Q: What is the target, and what kind of binder is being designed against it? These are the starting sequences.
Target sequence: MSFVTVQSVNIMTGIMLLSLLFIPKPSTACPEYSDLFITAPTEMEALSGSCLQIPCSFSAAGPVKFDIRRAVFGVWIKNHSNVNKFPNNEISNSSGTVNIYPMKITGNLKEKNCTTLFSNLTTTYTNTYYFRIMNWPFRATAACDPLKIKIK
Starting binder sequence: MSIIKKVAKLGGKKLEKILKEVGIDESKLKIIRSNPEDITILLKYKREKGVYYIKYQDNIVMVFDKNGKLLYDSDNNSIEKLKKILNKE

The two are predicted to dock like this:
């Protein structure tokens, strides 16, 4: 009978015990709370000189309610989700007052559709992006749902 | 650590100042959620016949009733309005 088989069983048992003893603390994958979440690809790639359609929907949470009877604006944020600390990271909004990057929300925000067309791509648009809703008094950034876009 | 000190540690200095100035009863406050990367803090304030949500976000303090109705906003209302809302019990 295989001597290697007996050693393999013992090694597996030791690995199980070591794994239990050395289980690292769970890392925090996301901040403790968010009032907005998106469903979109987590990573996307596209070619320079082309366009990218970003399928996107969102859901709202928390005691302040999203309400379609009020004006609804969508915002795209690059790099870091904290627009108060980094206000220049807001690169496009659906109101049209910011249009630094050619990201146009084509989805109906009142139907919770944030589908976006990102046009005229250049490699300088390679970044992480965050989505934000402004529906006063509801306002939230989906900081738990980064979208990484690589332009080749 | 007291709730007000914890709020300050989470980056909510303006919220800390407002809570102290109102004279909030910390024994009735609870931190429900916080996000230190966005400096977003949600508090529940439970009084005898009233539940209020106090949300700090974008350097604005907002207060809502239990149904989500906006009662106070630090950019457009005086602190005296907040004192009246939270201390009328």
């Amino acid at each position: 009978m295989s001597f290697v088989t007996v050693q393999s069983v013992n090694i597996m048992t030791g690995i199980m015990l070591l794994s239990l003893l050395f289980i690292p603390k769970p890392s925090t994958a996301c901040p403790e709370y968010s009032d907005l979440f998106i469903t979109a690809p987590t990573e996307m790639e596209a070619l320079s000189g082309s366009c990218l359609q970003i399928p996107c929907s969102f859901s709202a949470a928390g005691p302040v309610k999203f309400d379609i009877r009020r004006a609804v604006f969508g915002v795209w944020i690059k790099n870091h989700s904290n627009v108060n600390k980094f206000p220049n990271n807001e690169i496009s909004n659906s109101s049209g007052t910011v249009n630094i990057y050619p990201m146009k929300i084509t989805g109906n925000l009142k139907e919770k559709n944030c589908t976006t067309l990102f046009s005229n791509l250049t490699t300088t648009y390679t970044n992480t992006y965050y989505f934000r809703i402004m529906n006063w008094p509801f306002r939230a950034t989906a900081a738990c749902d980064p979208l990484k876009i690589k332009i080749k | 650590m007291s709730i007000i000190k914890k709020v300050a540690k989470l980056g909510g200095k303006k919220l800390e100042k407002i809570l102290k100035e109102v004279g909030i009863d910390e024994s009735k406050l609870k931190i429900i959620r916080s996000n230190p990367e966005d400096i977003t803090i949600l508090l529940k304030y439970k009084r005898e016949k009233g539940v209020y949500y106090i949300k700090y976000q974008d350097n604005i303090v907002m207060v809502f009733d239990k149904n989500g109705k906006l009662l106070y906003d630090s950019d457009n209302n005086s602190i005296e309005k907040l004192k009246k809302i939270l201390n009328k019990e």

A: The target is a myelin-associated glycoprotein-like protein from Pseudocrenilabrinae, a group of cichlid fishes, and the sequence may be only one domain of it. The binder is a minibinder, a small single-chain protein. Every structure and verdict here is a model's reading of the interface, not a laboratory measurement, so whether any of these designs really binds is unknown.

Q: What does the site on the target look like?

A: It is mostly loops, with a few strand residues, and its character changes from place to place. Target Glu32 and Asp35 are acidic, while target Arg132 and Arg139 are basic. Tyr33, Pro63, Val64, Trp136 and Pro137 offer greasy or aromatic surface, and Ser81, Asn82 and Asn84 are polar.

Q: The first candidate combines Asp38Gln and Asp58Glu, both in binder loops. How does it compare with the starting design?

A: It outperforms the starting design in silico by a wide margin, so both substitutions enter the parent sequence. Asp38 makes only slight contact with target Asn82, whereas Gln38 hydrogen-bonds to target Asp35 and to the backbone of Tyr33. At 58, the salt bridges to target Arg132 and Arg139 persist, though a hydrogen bond to Asn84 goes. The binder also shifts, and Ile60 now rests on Trp136. Removing a negative charge near Asp35 may help, but the two changes are not separated.

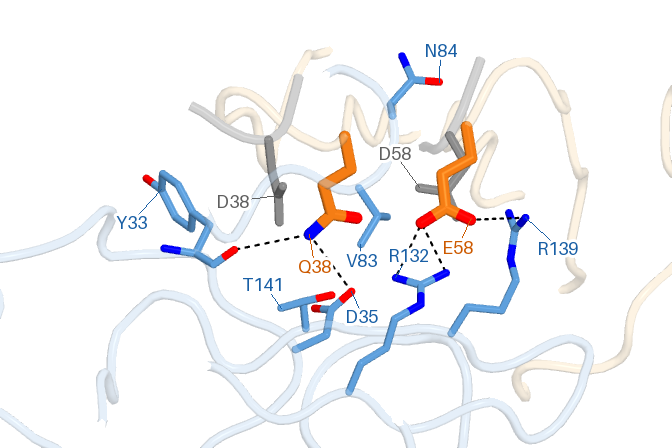
Close-up of Asp58Glu and Asp38Gln, old side chains gray, new ones orange and target residues blue, including Asp35, Asn84, Arg132 and Arg139. Throughout, dashed lines are the polar contacts of just the one model drawn; the text goes by what most predictions agree on, which may be fewer bonds.

Q: What about Glu58Arg together with Ile60Glu, the latter in strand 4?

A: The pair is predicted to be strongly harmful, and the parent sequence stays. In the parent, Glu58 bridges target Arg132 and Arg139, and Ile60 lies against Trp136. The model finds no reliable placement for the variant, so its contacts can't be read. A likely factor is Arg58 bringing positive charge to two arginines, though Glu60 may share the blame.

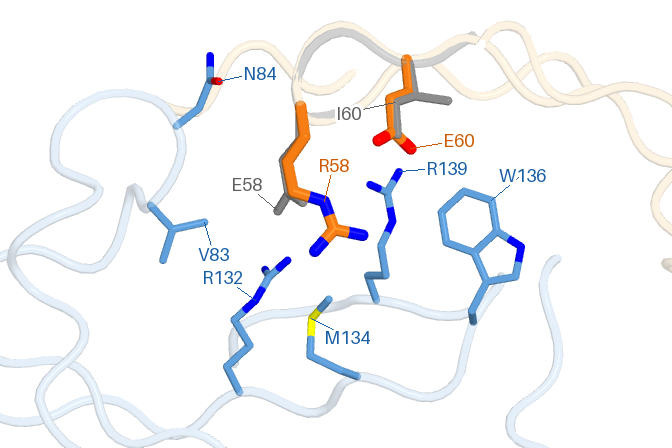
Close-up of Glu58Arg and Ile60Glu, the variant laid onto the earlier pose, with target Asn84, Arg132, Trp136 and Arg139.

Q: And Gln38Asn, a shorter side chain with the same amide group?

A: It is predicted to be harmless, scoring level with the parent sequence, which is kept. Asn38 gives up the hydrogen bonds to target Asp35 and the Tyr33 backbone and merely grazes Asn82. Elsewhere, Leu42 gains contact with Pro63, while Lys or Arg at 33 is not at issue here: Arg33 simply loses its packing on Tyr33. These small gains and losses may roughly cancel.

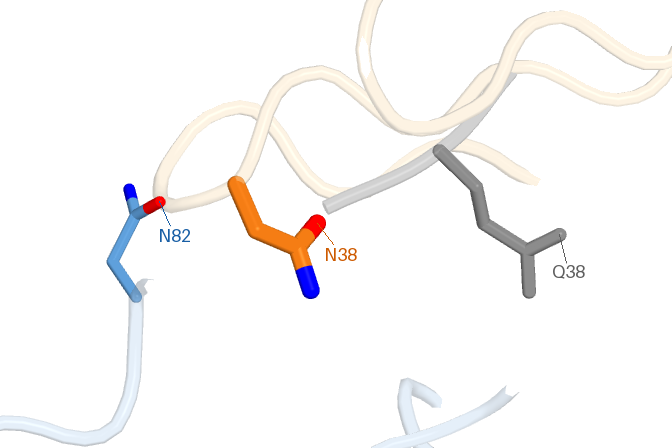
Close-up of Gln38Asn, the old binder laid onto the new pose, with target Asn82.

Q: How does Glu58Tyr fare as a single substitution?

A: It is far inferior by the score, and Glu58 stays. The acid's salt bridges to target Arg132 and Arg139 have no equivalent in an uncharged tyrosine, and the model no longer settles on a dependable pose. Since nothing else changes, the loss belongs to this position; the missing negative charge is the probable reason.

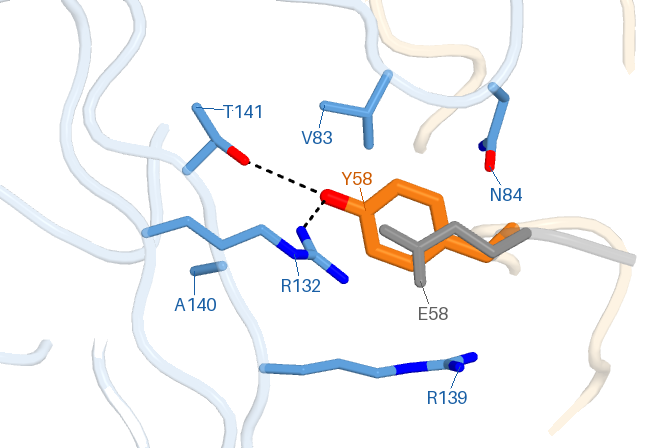
Close-up of Glu58Tyr with target Asn84, Arg132, Arg139 and Ala140 among the residues drawn.

Q: Consider Asn35Glu, in strand 1, with Glu58Asp.

A: This candidate underperforms badly in silico and is not adopted. Asp58 still bridges target Arg132 and Arg139 and even hydrogen-bonds to Asn84, so its contacts don't account for the drop. Glu35 keeps its packing on Pro31 but loses the side-chain hydrogen bond that Asn35 makes to the Tyr33 backbone. An extra negative charge near acidic Asp35 may also be unwelcome, but the pair leaves the cause open.

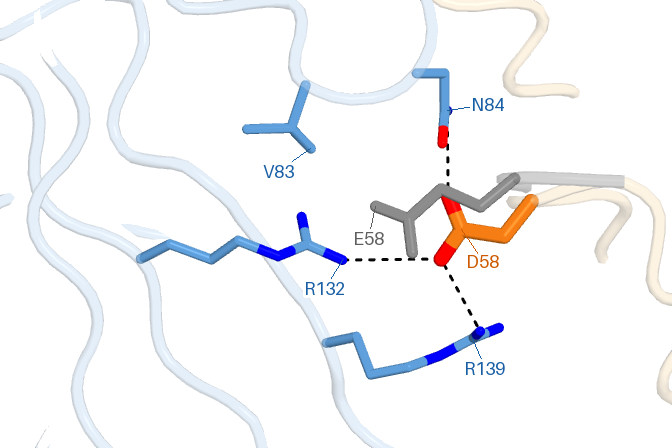
Close-up of Glu58Asp with target Val83, Asn84, Arg132 and Arg139.

Q: What does the model make of Glu58Val plus Ile60Ala?

A: It rates the pair as very harmful, leaving the parent sequence unchanged. Val58 cannot form the salt bridges that Glu58 makes with target Arg132 and Arg139, and Ala60 has less greasy surface than Ile60 to set against Trp136. No trustworthy pose emerges, so how much each change contributes is unclear.

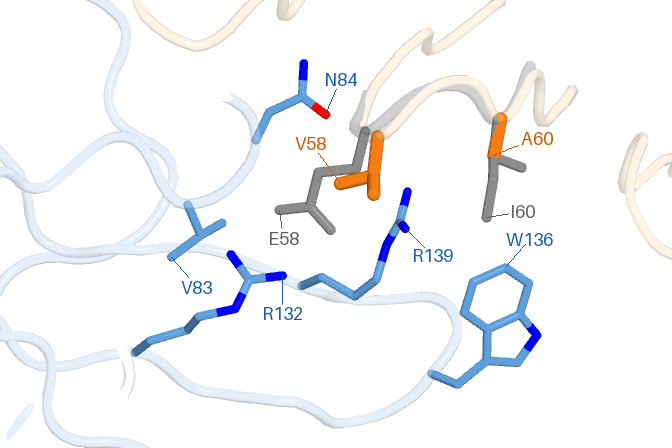
Close-up of Glu58Val and Ile60Ala, the variant laid onto the earlier pose, with target Asn84, Arg132, Trp136 and Arg139.

Q: The following candidate has Arg33Lys in strand 1 and Leu82Ala in helix 3. What happens?

A: It is superior by the score, and both substitutions join the parent sequence. The contacts don't clearly say why. Lys33 still packs on target Tyr33 but drops Arg33's salt bridge with Asp35, and position 82 has no steady target contact before or after. Nearby, Gln38 trades its hydrogen bond with Asp35 for one with Ser81, and the backbone of Glu37 hydrogen-bonds to Asn82.

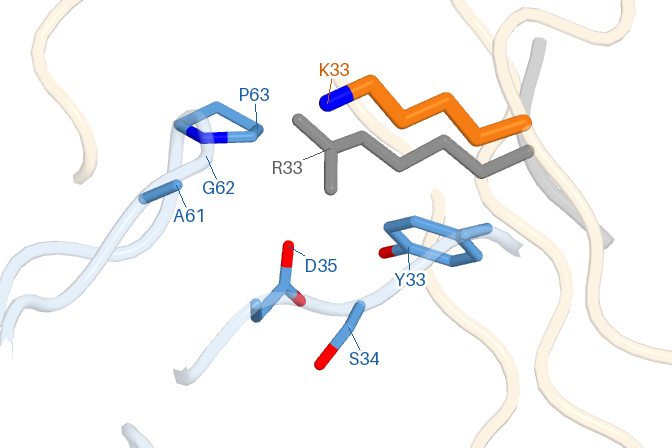
Close-up of Arg33Lys with target Tyr33, Asp35 and Pro63 among the residues drawn.

Q: Next come Gln38Ser and Lys55Ile, the second in strand 3.

A: Together they are predicted to be highly harmful, and neither is kept. Ser38 loses the hydrogen bond to target Ser81 and most of the contact with Asn82. Lys55 holds a salt bridge with Asp35, while Ile55 only brushes Pro63 and Val64. Leaving the acidic Asp35 without its charged partner is a plausible cost, though the shorter Ser38 may contribute.

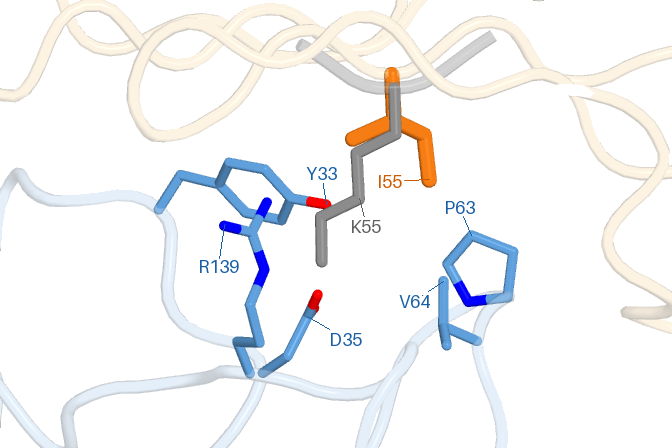
Close-up of Lys55Ile with target Tyr33, Asp35, Pro63, Val64 and Arg139.

Q: How about Glu58Pro, alone?

A: It falls far below the parent sequence in silico, so Glu58 remains. Pro58 still packs on target Asn84, but both salt bridges, to Arg132 and Arg139, are gone. With one substitution and a readable pose, the loss of negative charge is the most direct explanation, although proline's rigidity might matter too.

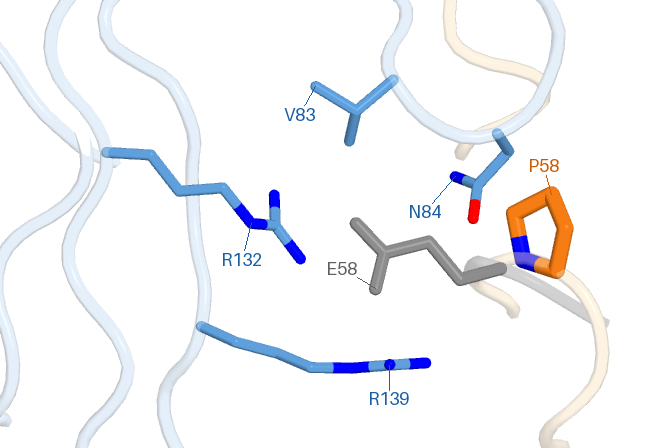
Close-up of Glu58Pro with target Val83, Asn84, Arg132 and Arg139.

Q: Then Met62Val and Phe64Glu, both in strand 4?

A: The model predicts a severe loss, and the parent sequence carries on unaltered. Met62 packs on target Trp136, and Phe64 covers Val64 and Pro137. The variant has no confidently placed interface to compare. Putting a charged glutamate against that greasy surface probably hurts, but the pair can't show whether Val62 adds to the damage.

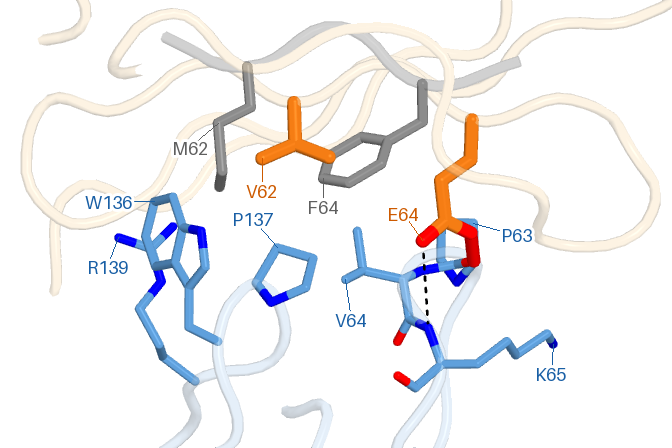
Close-up of Phe64Glu and Met62Val with target Val64, Trp136, Pro137 and Arg139 among the residues drawn.

Q: What is the effect of Val51Tyr in strand 3?

A: It outperforms the parent sequence in silico, and Tyr51 is carried forward. Neither Val51 nor Tyr51 makes a steady contact with the target, and no other contact changes. The interface therefore offers no explanation for the gain.

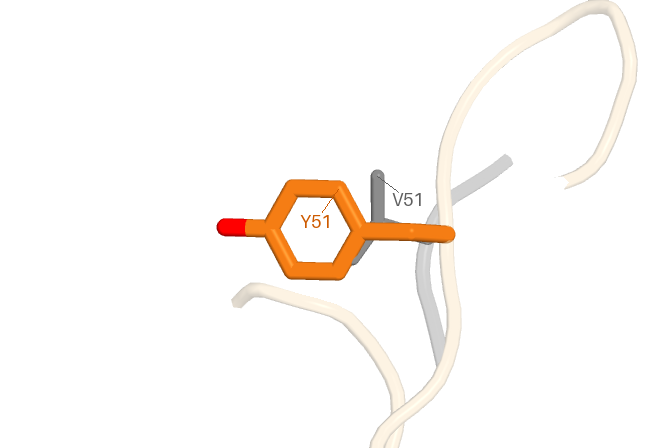
Close-up of Val51Tyr, with no target residue close enough to be drawn.

Q: Now Thr40Ile in strand 2 with Asp73Asn in strand 5.

A: The combination is much inferior by the score and is left out. Ile40 leaves target Tyr33 and packs on Pro63 instead, while Asn73 keeps only a trace of Asp73's packing on Trp136. The hydrogen bonds from Gln38 to Ser81 and from the Glu37 backbone to Asn82 disappear as well. That wider loosening may matter, but which substitution starts it is unknown.

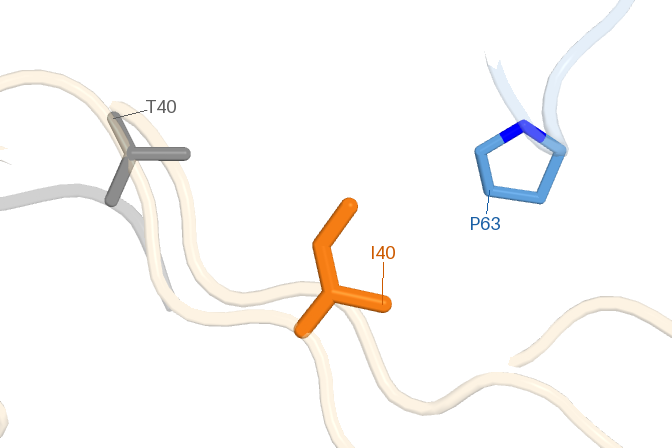
Close-up of Thr40Ile, the old binder laid onto the new pose, with target Pro63.

Q: And Tyr53Ile, also in strand 3?

A: This single change is predicted to be very harmful, so Tyr53 stays. Tyr53 packs on target Pro63; Ile53 has no steady contact. The hydrogen bonds to Ser81 and Asn82 from the neighboring loop are lost too, although Gln38 regains one to Asp35. The smaller, non-aromatic side chain probably can't cover the proline as tyrosine does.

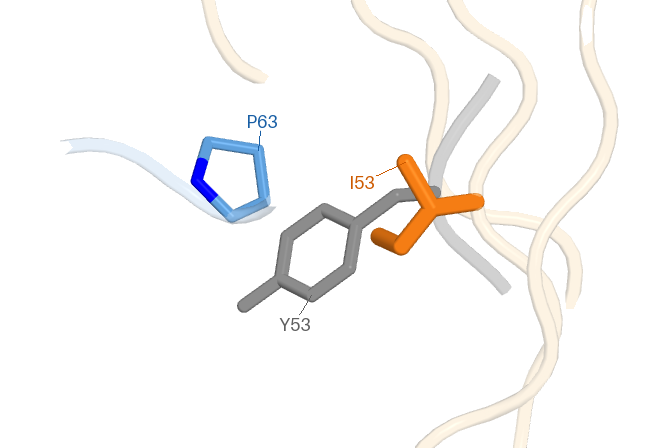
Close-up of Tyr53Ile with target Pro63.

Q: What follows from Met62Gln?

A: Nothing much: it scores on a par with the parent sequence, which is retained. In the current pose Met62 only skims target Trp136, Pro137 and Arg139. Gln62 makes a hydrogen bond to Arg139, yet the score doesn't reward it. Swapping a little greasy contact for a polar one may come out even.

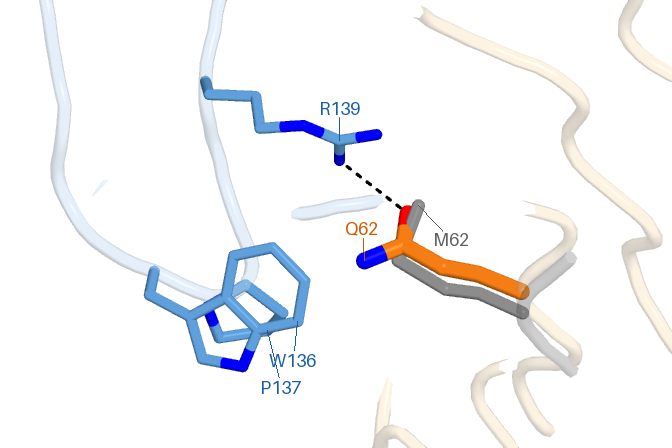
Close-up of Met62Gln with target Trp136, Pro137 and Arg139.

Q: How does Ser34Pro, in strand 1, compare?

A: It is neither helpful nor harmful by prediction, and Ser34 is kept. Pro34 packs on target Tyr33, which Ser34 hardly reaches, and Lys33 gains a salt bridge with Asp35. Against that, Asn35 loses its hydrogen bond to the Tyr33 backbone and its packing on Glu32, and Thr40 comes away from Tyr33. The exchange looks balanced.

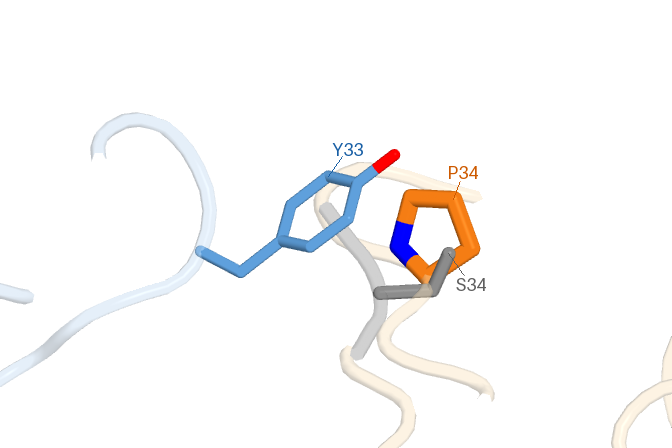
Close-up of Ser34Pro with target Tyr33.

Q: What about Gln57Arg, in strand 3, with Leu70Met, in a loop?

A: The pair underperforms by a large margin in silico, and the parent sequence stands. Gln57 pairs with target Arg139 through hydrogen bonds from both its backbone and its side chain, and Leu70 packs on Trp136 and Pro137. The variant's pose is too uncertain to read. Adding positive charge beside Arg139 is a likely problem, with Leu70Met's share unresolved.

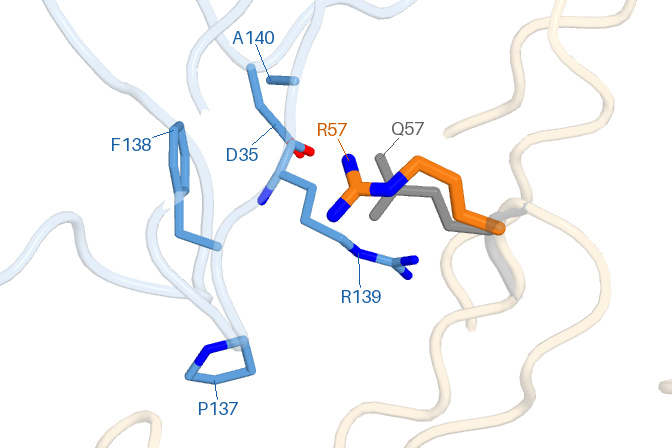
Close-up of Gln57Arg, the variant laid onto the earlier pose, with target Asp35, Pro137, Arg139 and Ala140 among the residues drawn.

Q: Which design is the overall best?

A: It is the parent sequence as it now stands, with Lys33, Gln38, Tyr51, Glu58 and Ala82. It is predicted to be far superior to the starting design, with a confidently modelled interface.
Final binder sequence: MSIIKKVAKLGGKKLEKILKEVGIDESKLKIIKSNPEQITILLKYKREKGYYYIKYQENIVMVFDKNGKLLYDSDNNSIEKAKKILNKE

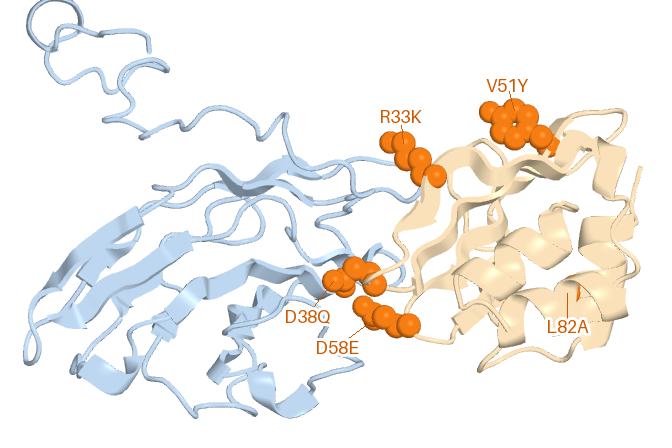
The whole final complex, target pale blue and binder pale orange, with side chains that differ from the start as orange spheres.

Q: So what does this target want from a binder?

A: The predictions most clearly favor an acid at 58, facing target Arg132 and Arg139: Tyr and Pro each fail there alone, and Arg and Val fail in pairs. Glu looks preferable to Asp, though those two are only compared alongside other changes. Tyr53 is the other well-isolated need, an aromatic side chain on Pro63.

The remaining lessons are more tentative. Gln57 suits Arg139, and Lys55 suits Asp35. Greasy side chains at 60, 64 and 70 suit the surface around Trp136, Pro137 and Val64. At 38, a neutral amide is favored, with Gln and Asn level; at 35, Asn appears better than Glu. Positions 34 and 62 tolerate Pro and Gln respectively, while the gains involving 33, 51 and 82 lack a contact-based explanation.

What the predictions advise against is positive charge near the two arginines, extra negative charge near Asp35, and charged side chains pressed onto the greasy patch.